# Editing a minibinder against a DUF2267 domain-containing protein

The target was a DUF2267 domain-containing protein from Archangiaceae.

Target sequence: MMHTQQTESWSGEGVGTSAESFLARINREVPEYPPTDAAEAVICALCERLPGGLVQEMREQFPESLRELFQHCWKERSANARKFDKDDFYLDVAEHLQVDAEQVRLVLHVVFASIHSQITERLAERIAREMPPNVAGTWDAARRAADLPR

Starting minibinder: SRTAEEIVAALEELDREFRAAVAQPDPNPEYAQQIHVRAWNEAKELRKVSKDKALLQKYREILKRQGRIVRQLFEEREAAQ

Folding the sequences together gives this model.
Amino acid sequence: MMHTQQTESWSGEGVGTSAESFLARINREVPEYPPTDAAEAVICALCERLPGGLVQEMREQFPESLRELFQHCWKERSANARKFDKDDFYLDVAEHLQVDAEQVRLVLHVVFASIHSQITERLAERIAREMPPNVAGTWDAARRAADLPR
Amino acid sequence: SRTAEEIVAALEELDREFRAAVAQPDPNPEYAQQIHVRAWNEAKELRKVSKDKALLQKYREILKRQGRIVRQLFEEREAAQ
Repeated sequence: MMHTQQTESWSGEGVGTSAESFLARINREVPEYPPTDAAEAVICALCERLPGGLVQEMREQFPESLRELFQHCWKERSANARKFDKDDFYLDVAEHLQVDAEQVRLVLHVVFASIHSQITERLAERIAREMPPNVAGTWDAARRAADLPR
Repeated sequence: SRTAEEIVAALEELDREFRAAVAQPDPNPEYAQQIHVRAWNEAKELRKVSKDKALLQKYREILKRQGRIVRQLFEEREAAQ
């Protein structure tokens, strides 16, 4: 209701936050990339393909300190969302991070799991409906991984 | 801003630093990772100023090799705990 994450408890200095756990999971599971770059690669690829309203809802559920991960989404986005094709989506992530196709699946799983920890199940289900079946499967499987203790 | 040649020189220096760091008898994964992240950032800058596909592919392969080593170092330390 009243408090934003920027007021007292969430922006709290020296206290573990959902923002810190978001990046820590990525760093632990794919330490060969800066966590923010791995997250940006996936988020930008999603932003180009999801309806703008869903992208905005996803961003609004992220902690304020993580919202910068979305800063490039609107700079590269055309007036209409791109068709959500699995191969084009994988290629965009691979090119952003300079990884081969095999590594894309791991990066997606890990980043998707971190995204799930920041958004409601209802929003996650709405996002899944916009995805092709293969990507939706990875997205849904990552939801279950996001519920596991660190 | 920097030219492609200046960024390539930085990438070559960072690769030398990376190789030295991982050649230590008990390499520090975080230190190797820090050098790798710096190289990753330089490769991002190179992609902004160069269209030379062969040059870009060269550093993509170097960074992929560094990344595999970084992952292996963290996995080895995790297994030893």

All structures and outcomes below were predicted computationally, and none has been tested in the laboratory.

## Binder side chains facing target E32 and Q98

Round 1 made the edit H36R in the binder's helix 2, and the variant ranked far lower than the starting design. H36 had rested against target E32 and hydrogen-bonded to its backbone, whereas no reliable placement emerged with R36. Although arginine complements glutamate in charge, this site probably needed a compact donor at the right distance from the backbone.

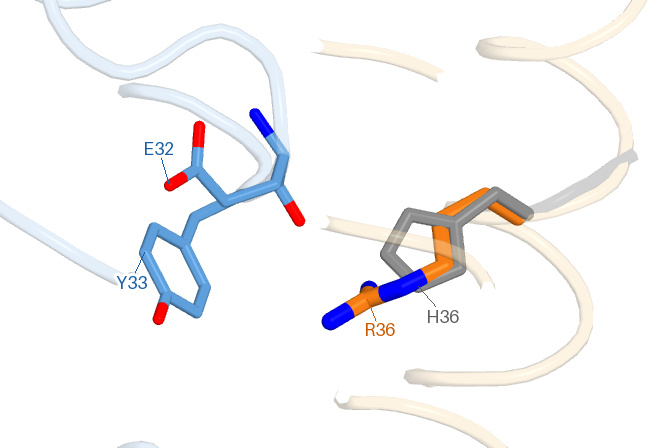
H36R is overlaid on the earlier pose near target E32 and Y33, with the old side chain in gray, the new one in orange and target residues in blue. Dashes in these pictures mark polar contacts in a single prediction; the discussion ignores those that don't recur across predictions.

In round 2, R47S+K64P+V70E also ranked far lower, and the binder's position became uncertain. R47, in helix 2, had lain against target Q98 and hydrogen-bonded to the H96 backbone. In helix 3, K64 had formed a salt bridge with target D100, and V70 had covered target P31. Serine has little reach, proline disrupts helices and glutamate is a poor partner for a nonpolar ring, so any of the edits could have contributed.

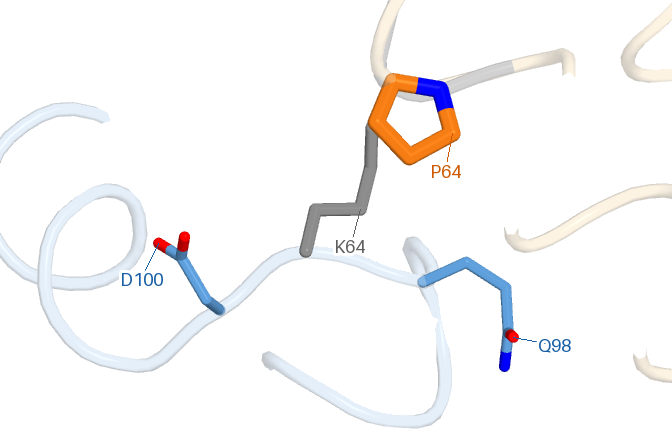
K64P is superimposed on the earlier pose beside target Q98 and D100.

Round 3 tested R47Q alone, which ranked far below the starting design. No dependable pose replaced the one in which R47 met target H96 and Q98. Glutamine can donate hydrogen bonds but is shorter and uncharged, suggesting that arginine's reach or charge mattered here.

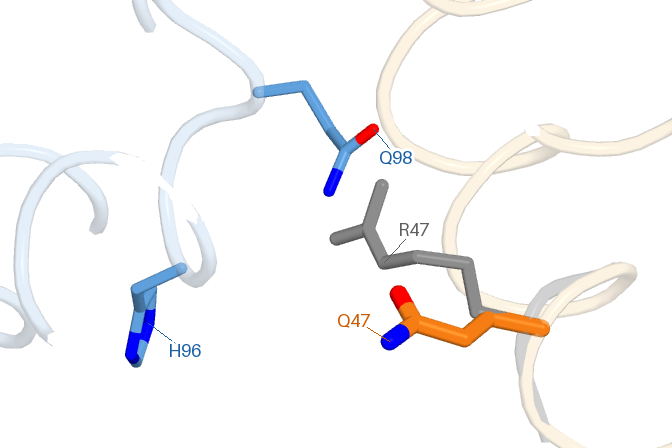
R47Q is shown on the earlier pose with target H96 and Q98.

## Helix 1 and the face of helix 2

V22A, in round 4, ranked higher and became the current lead. This helix 1 position had no persistent contact with the target as either valine or alanine. Elsewhere, binder R60 gained a hydrogen bond to the backbone of target Q98. Alanine favors helices more than valine does, so the benefit may have come indirectly through the binder's own structure.

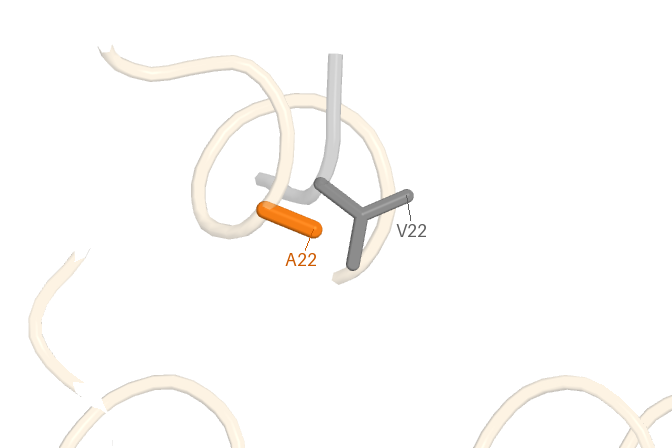
V22A is shown with no target residue near enough to draw.

Round 5 introduced V37F in helix 2 and ranked far lower than the current lead. V37 had sat against target P34, but F37 lay against target L23, A24 and N27, with the binder in a different pose. In this sequence, the original arrangement apparently did not readily accommodate the larger ring.

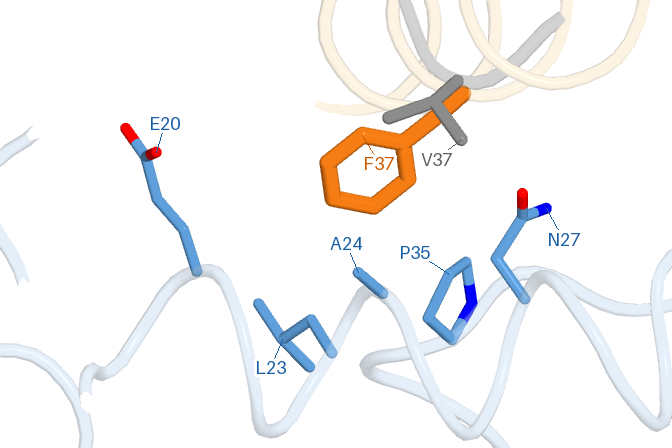
V37F is shown with the old binder laid onto the new pose, near target E20, L23, A24, N27 and P35.

## Polar contacts along helices 2 and 3

The round 6 combination, R47N+R60H+R71K, ranked far lower. In the current lead, binder R47 leaned on target Q98, while N47 had no lasting contact. R60, in helix 3, had hydrogen-bonded to the backbones of target Q98 and V99 and formed a salt bridge with D100; H60 only rested against Q98. Further along that helix, K71 retained the arginine's salt bridge to target E32 and its contact with P31, but lost the hydrogen bond to the E29 backbone. Each edit removed a guanidinium group, which combines charge with several hydrogen-bond donors, but their effects could not be separated here.

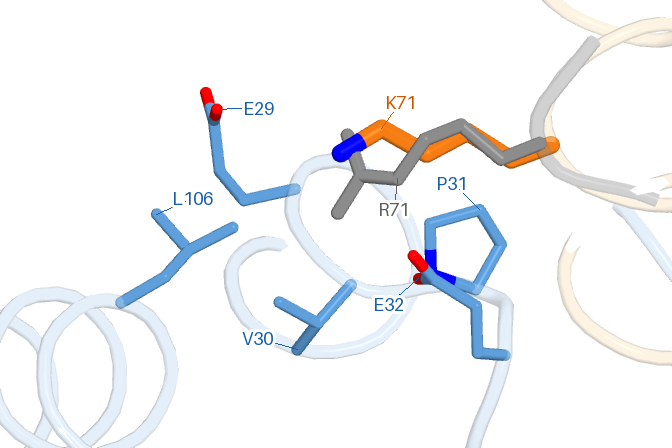
R71K is shown with target E29, V30, P31, E32 and L106.

Q33I+R71D+E78N ranked lower in round 7. Binder Q33, in helix 2, had hydrogen-bonded to target N27 and the P31 backbone, which the isoleucine side chain could not do. The binder adopted another pose, in which D71 formed a salt bridge with target K86 but also sat near the like-charged D87. Position 78 made no regular contact before or after. Reversing the charge opposite target E32 and losing the glutamine's bonds were both plausible causes of the move.

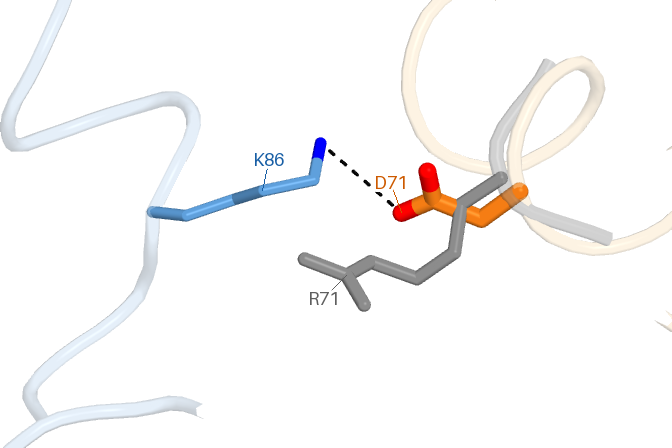
R71D is shown near target K86, with the old binder laid onto the new pose.

With Q33L alone, round 8 ranked far below the current lead and gave no trustworthy pose. Leucine is close to glutamine in size but, like isoleucine, has no amide to bond with target N27 and the P31 backbone. The result pointed to a need for hydrogen bonding at this position.

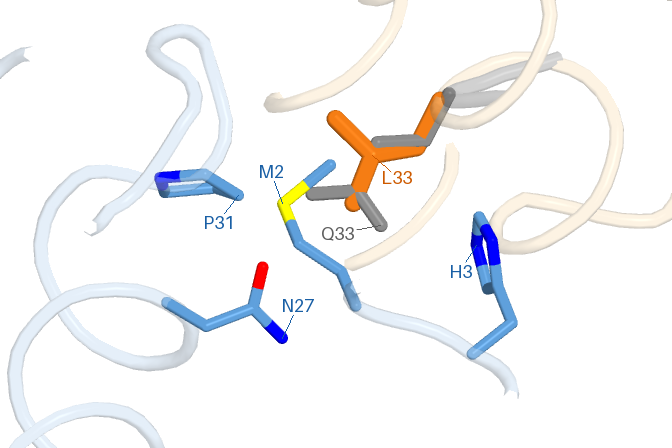
Q33L is overlaid on the earlier pose among target M2, H3, N27 and P31.

## Target P31 and the Q98 loop

Round 9 made F74W in helix 3, which ranked about level with the current lead and was not kept. Both aromatic side chains lay against target P31. Binder W40 gained packing against target D37, while R60 lost its hydrogen bond to the target's V99 backbone. The proline appeared to be adequately covered without the larger ring.

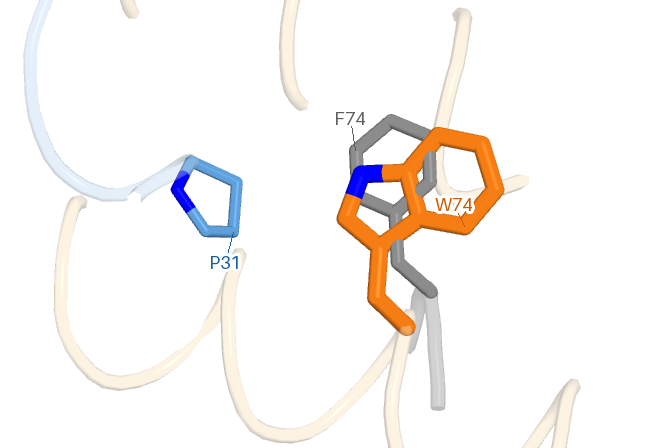
F74W is shown beside target P31.

G67N ranked far lower in round 10. Binder G67, in helix 3, had only grazed target E32, yet asparagine left the complex without a well-defined pose. Glycine probably allowed the helix to approach the target loop closely, so a residue with almost no contact could still matter by leaving room.

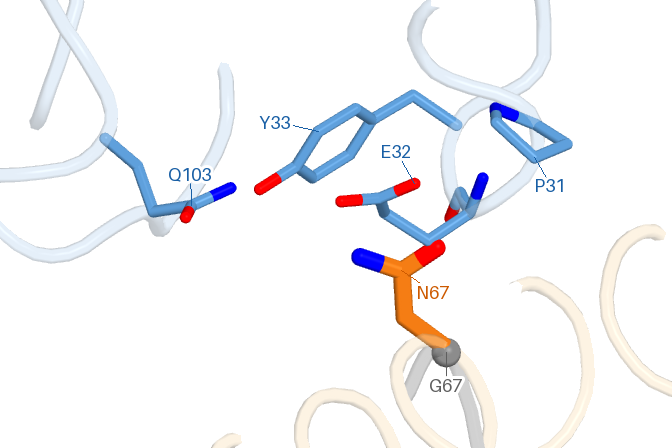
G67N is superimposed on the earlier pose near target P31, E32, Y33 and Q103.

In round 11, R47Y ranked lower than the current lead. Tyrosine only brushed target Q98, against which the arginine had packed. Binder R60 gained a hydrogen bond to the Q98 side chain but lost its bonds to the Q98 and V99 backbones and its salt bridge with D100. Together with the earlier variants, this suggested that a long, flexible, charged residue at position 47 helped to seat this end of the interface.

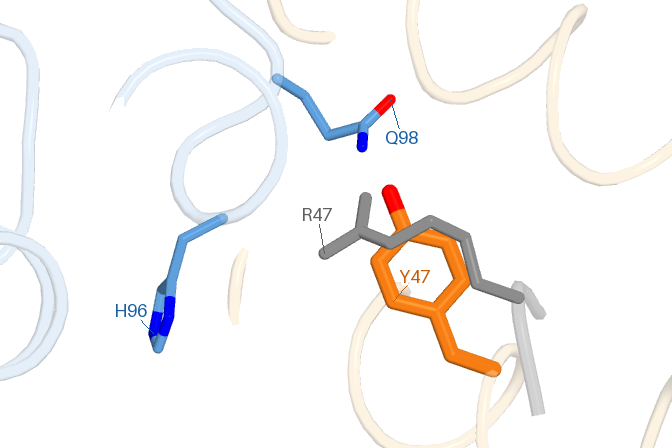
R47Y is shown with target H96 and Q98.

Round 12 isolated R71K, and it ranked far lower. Lysine preserved the salt bridge to target E32 but lost the hydrogen bond to the E29 backbone and the packing on P31. The pose shifted, and binder R60 lost its links to the target's V99 backbone and D100. Positive charge alone thus seemed insufficient at position 71. This edit could by itself have accounted for the drop in round 6, though that did not clear the other two.

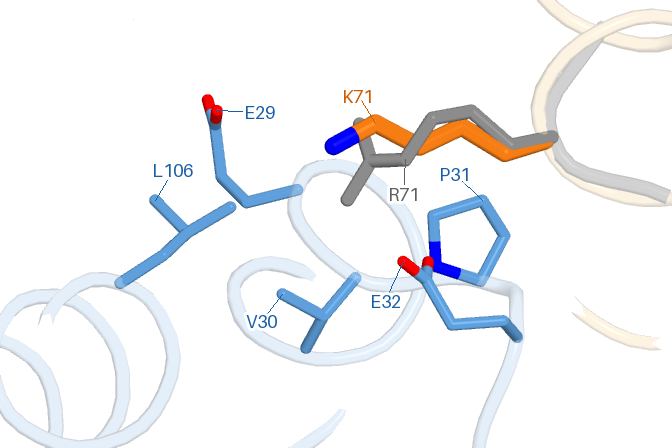
R71K is drawn among target E29, V30, P31, E32 and L106.

## The interface margins and target E29 to P35

R38A, in round 13, ranked far higher and joined V22A in the current lead. Neither arginine nor alanine at this helix 2 position made sustained contact with the target, so the contacts did not explain the large gain. An effect on the binder's own helix was possible.

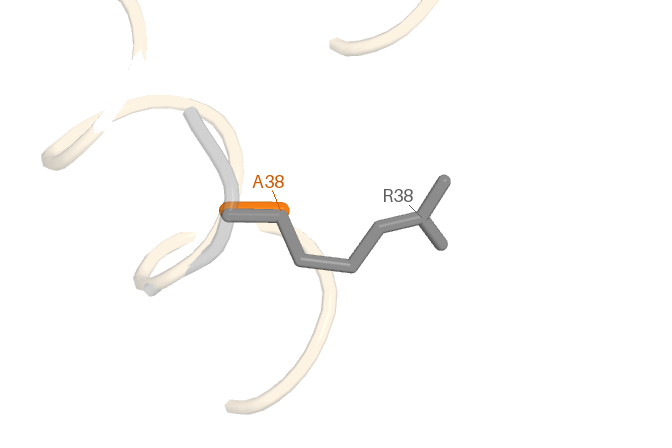
R38A is shown with no target residue within drawing range.

Round 14 tried R68E in helix 3, left the ranking essentially unchanged and was not carried forward. R68 had no stable target contact, and E68 only skimmed target E32. The position was probably too peripheral for the charge reversal to matter.

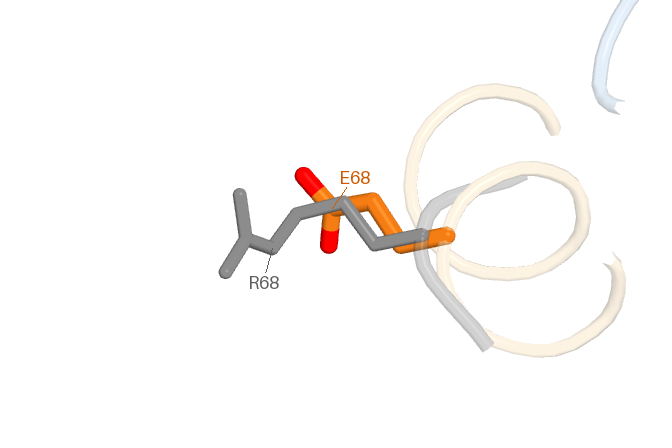
R68E is shown without target residues, none being close enough to draw.

In round 15, V37F+F74V+E76A ranked higher, and all three edits entered the current lead. Whereas binder V37 had touched only target P34, F37 now spread across Y33, P34 and P35, a ring-rich surface well suited to an aromatic side chain. V74 maintained the contact with target P31, and position 76 stayed clear of the target. V37F had ranked far lower in round 5, so its effect evidently depended on the surrounding sequence, which now included R38A as well as F74V and E76A. No single edit could be credited with the gain.

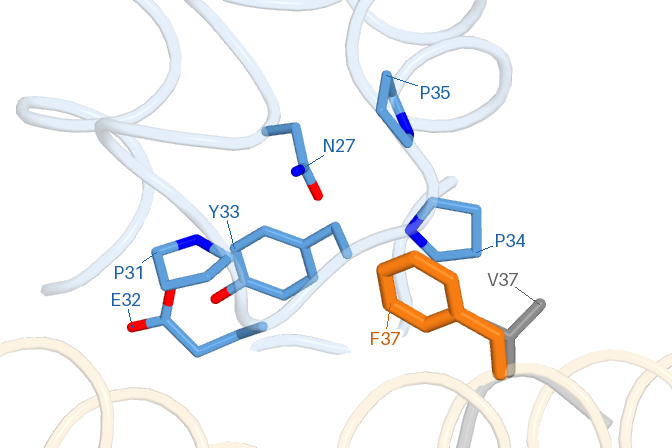
V37F is shown with target N27, P31, E32, Y33, P34 and P35.

R71L ranked far below the current lead in round 16, with no credible placement of the binder. R71 had packed against target P31 and E32, hydrogen-bonded to the E29 backbone and formed a salt bridge with E32. Leucine could offer only packing. Along with the lysine and aspartate variants, this suggested that the site needed arginine's charge and hydrogen-bonding geometry together.

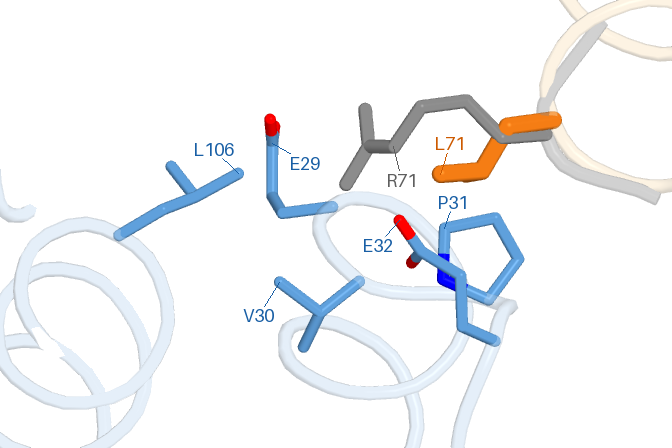
R71L is overlaid on the earlier pose near target E29, V30, P31, E32 and L106.

## The whole complex

The best design came from round 15 and carried V22A+V37F+R38A+F74V+E76A. It ranked far higher than the starting design, and its interface was predicted with confidence.

Final minibinder: SRTAEEIVAALEELDREFRAAAAQPDPNPEYAQQIHFAAWNEAKELRKVSKDKALLQKYREILKRQGRIVRQLVEAREAAQ

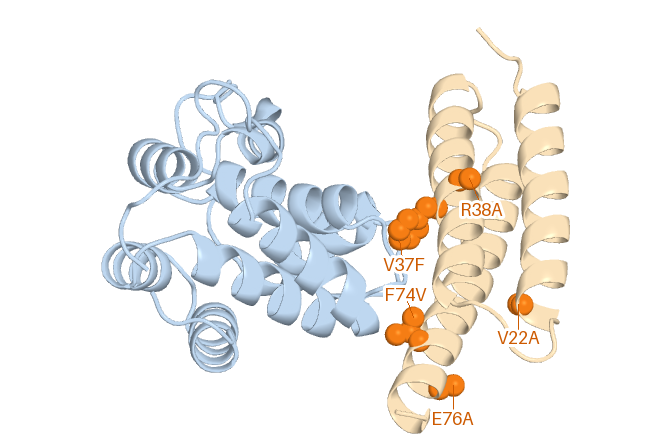
The final complex is shown with the target in pale blue, the binder in pale orange and the side chains that differ from the start as orange spheres.

## What the target wants from a binder

The predictions favored a binder whose helices 2 and 3 engaged two target regions, N27 to D37 and L97 to D100, with several hydrogen bonds directed at exposed loop backbone. At the first region, they favored glutamine at binder position 33 for target N27 and P31, and histidine at 36 for the E32 backbone. Arginine at 71 linked target E29, P31 and E32, while glycine at 67 appeared to supply clearance. At the second region, they favored arginine at 47 against target Q98. Binder R60 bonded to that loop's backbone and, with K64, paired with target D100, although these two were edited only in combinations.

Nonpolar side chains covered the target's rings. Binder V70 and position 74 met target P31, with phenylalanine, tryptophan and, in combination, valine all tolerated at 74. F37 lay over target Y33 to P35, but was favored only alongside other edits. Binder W40 packed on target Y33, P34 and L97 and, like K44, bonded to target D37; neither W40 nor K44 was varied. Away from the contacts, alanine was favored at binder positions 22 and 38.

The predictions argued against nonpolar replacements for Q33, arginine in place of H36, added bulk at G67 and every tested substitute for R47 or R71, including the charge-preserving lysine at 71.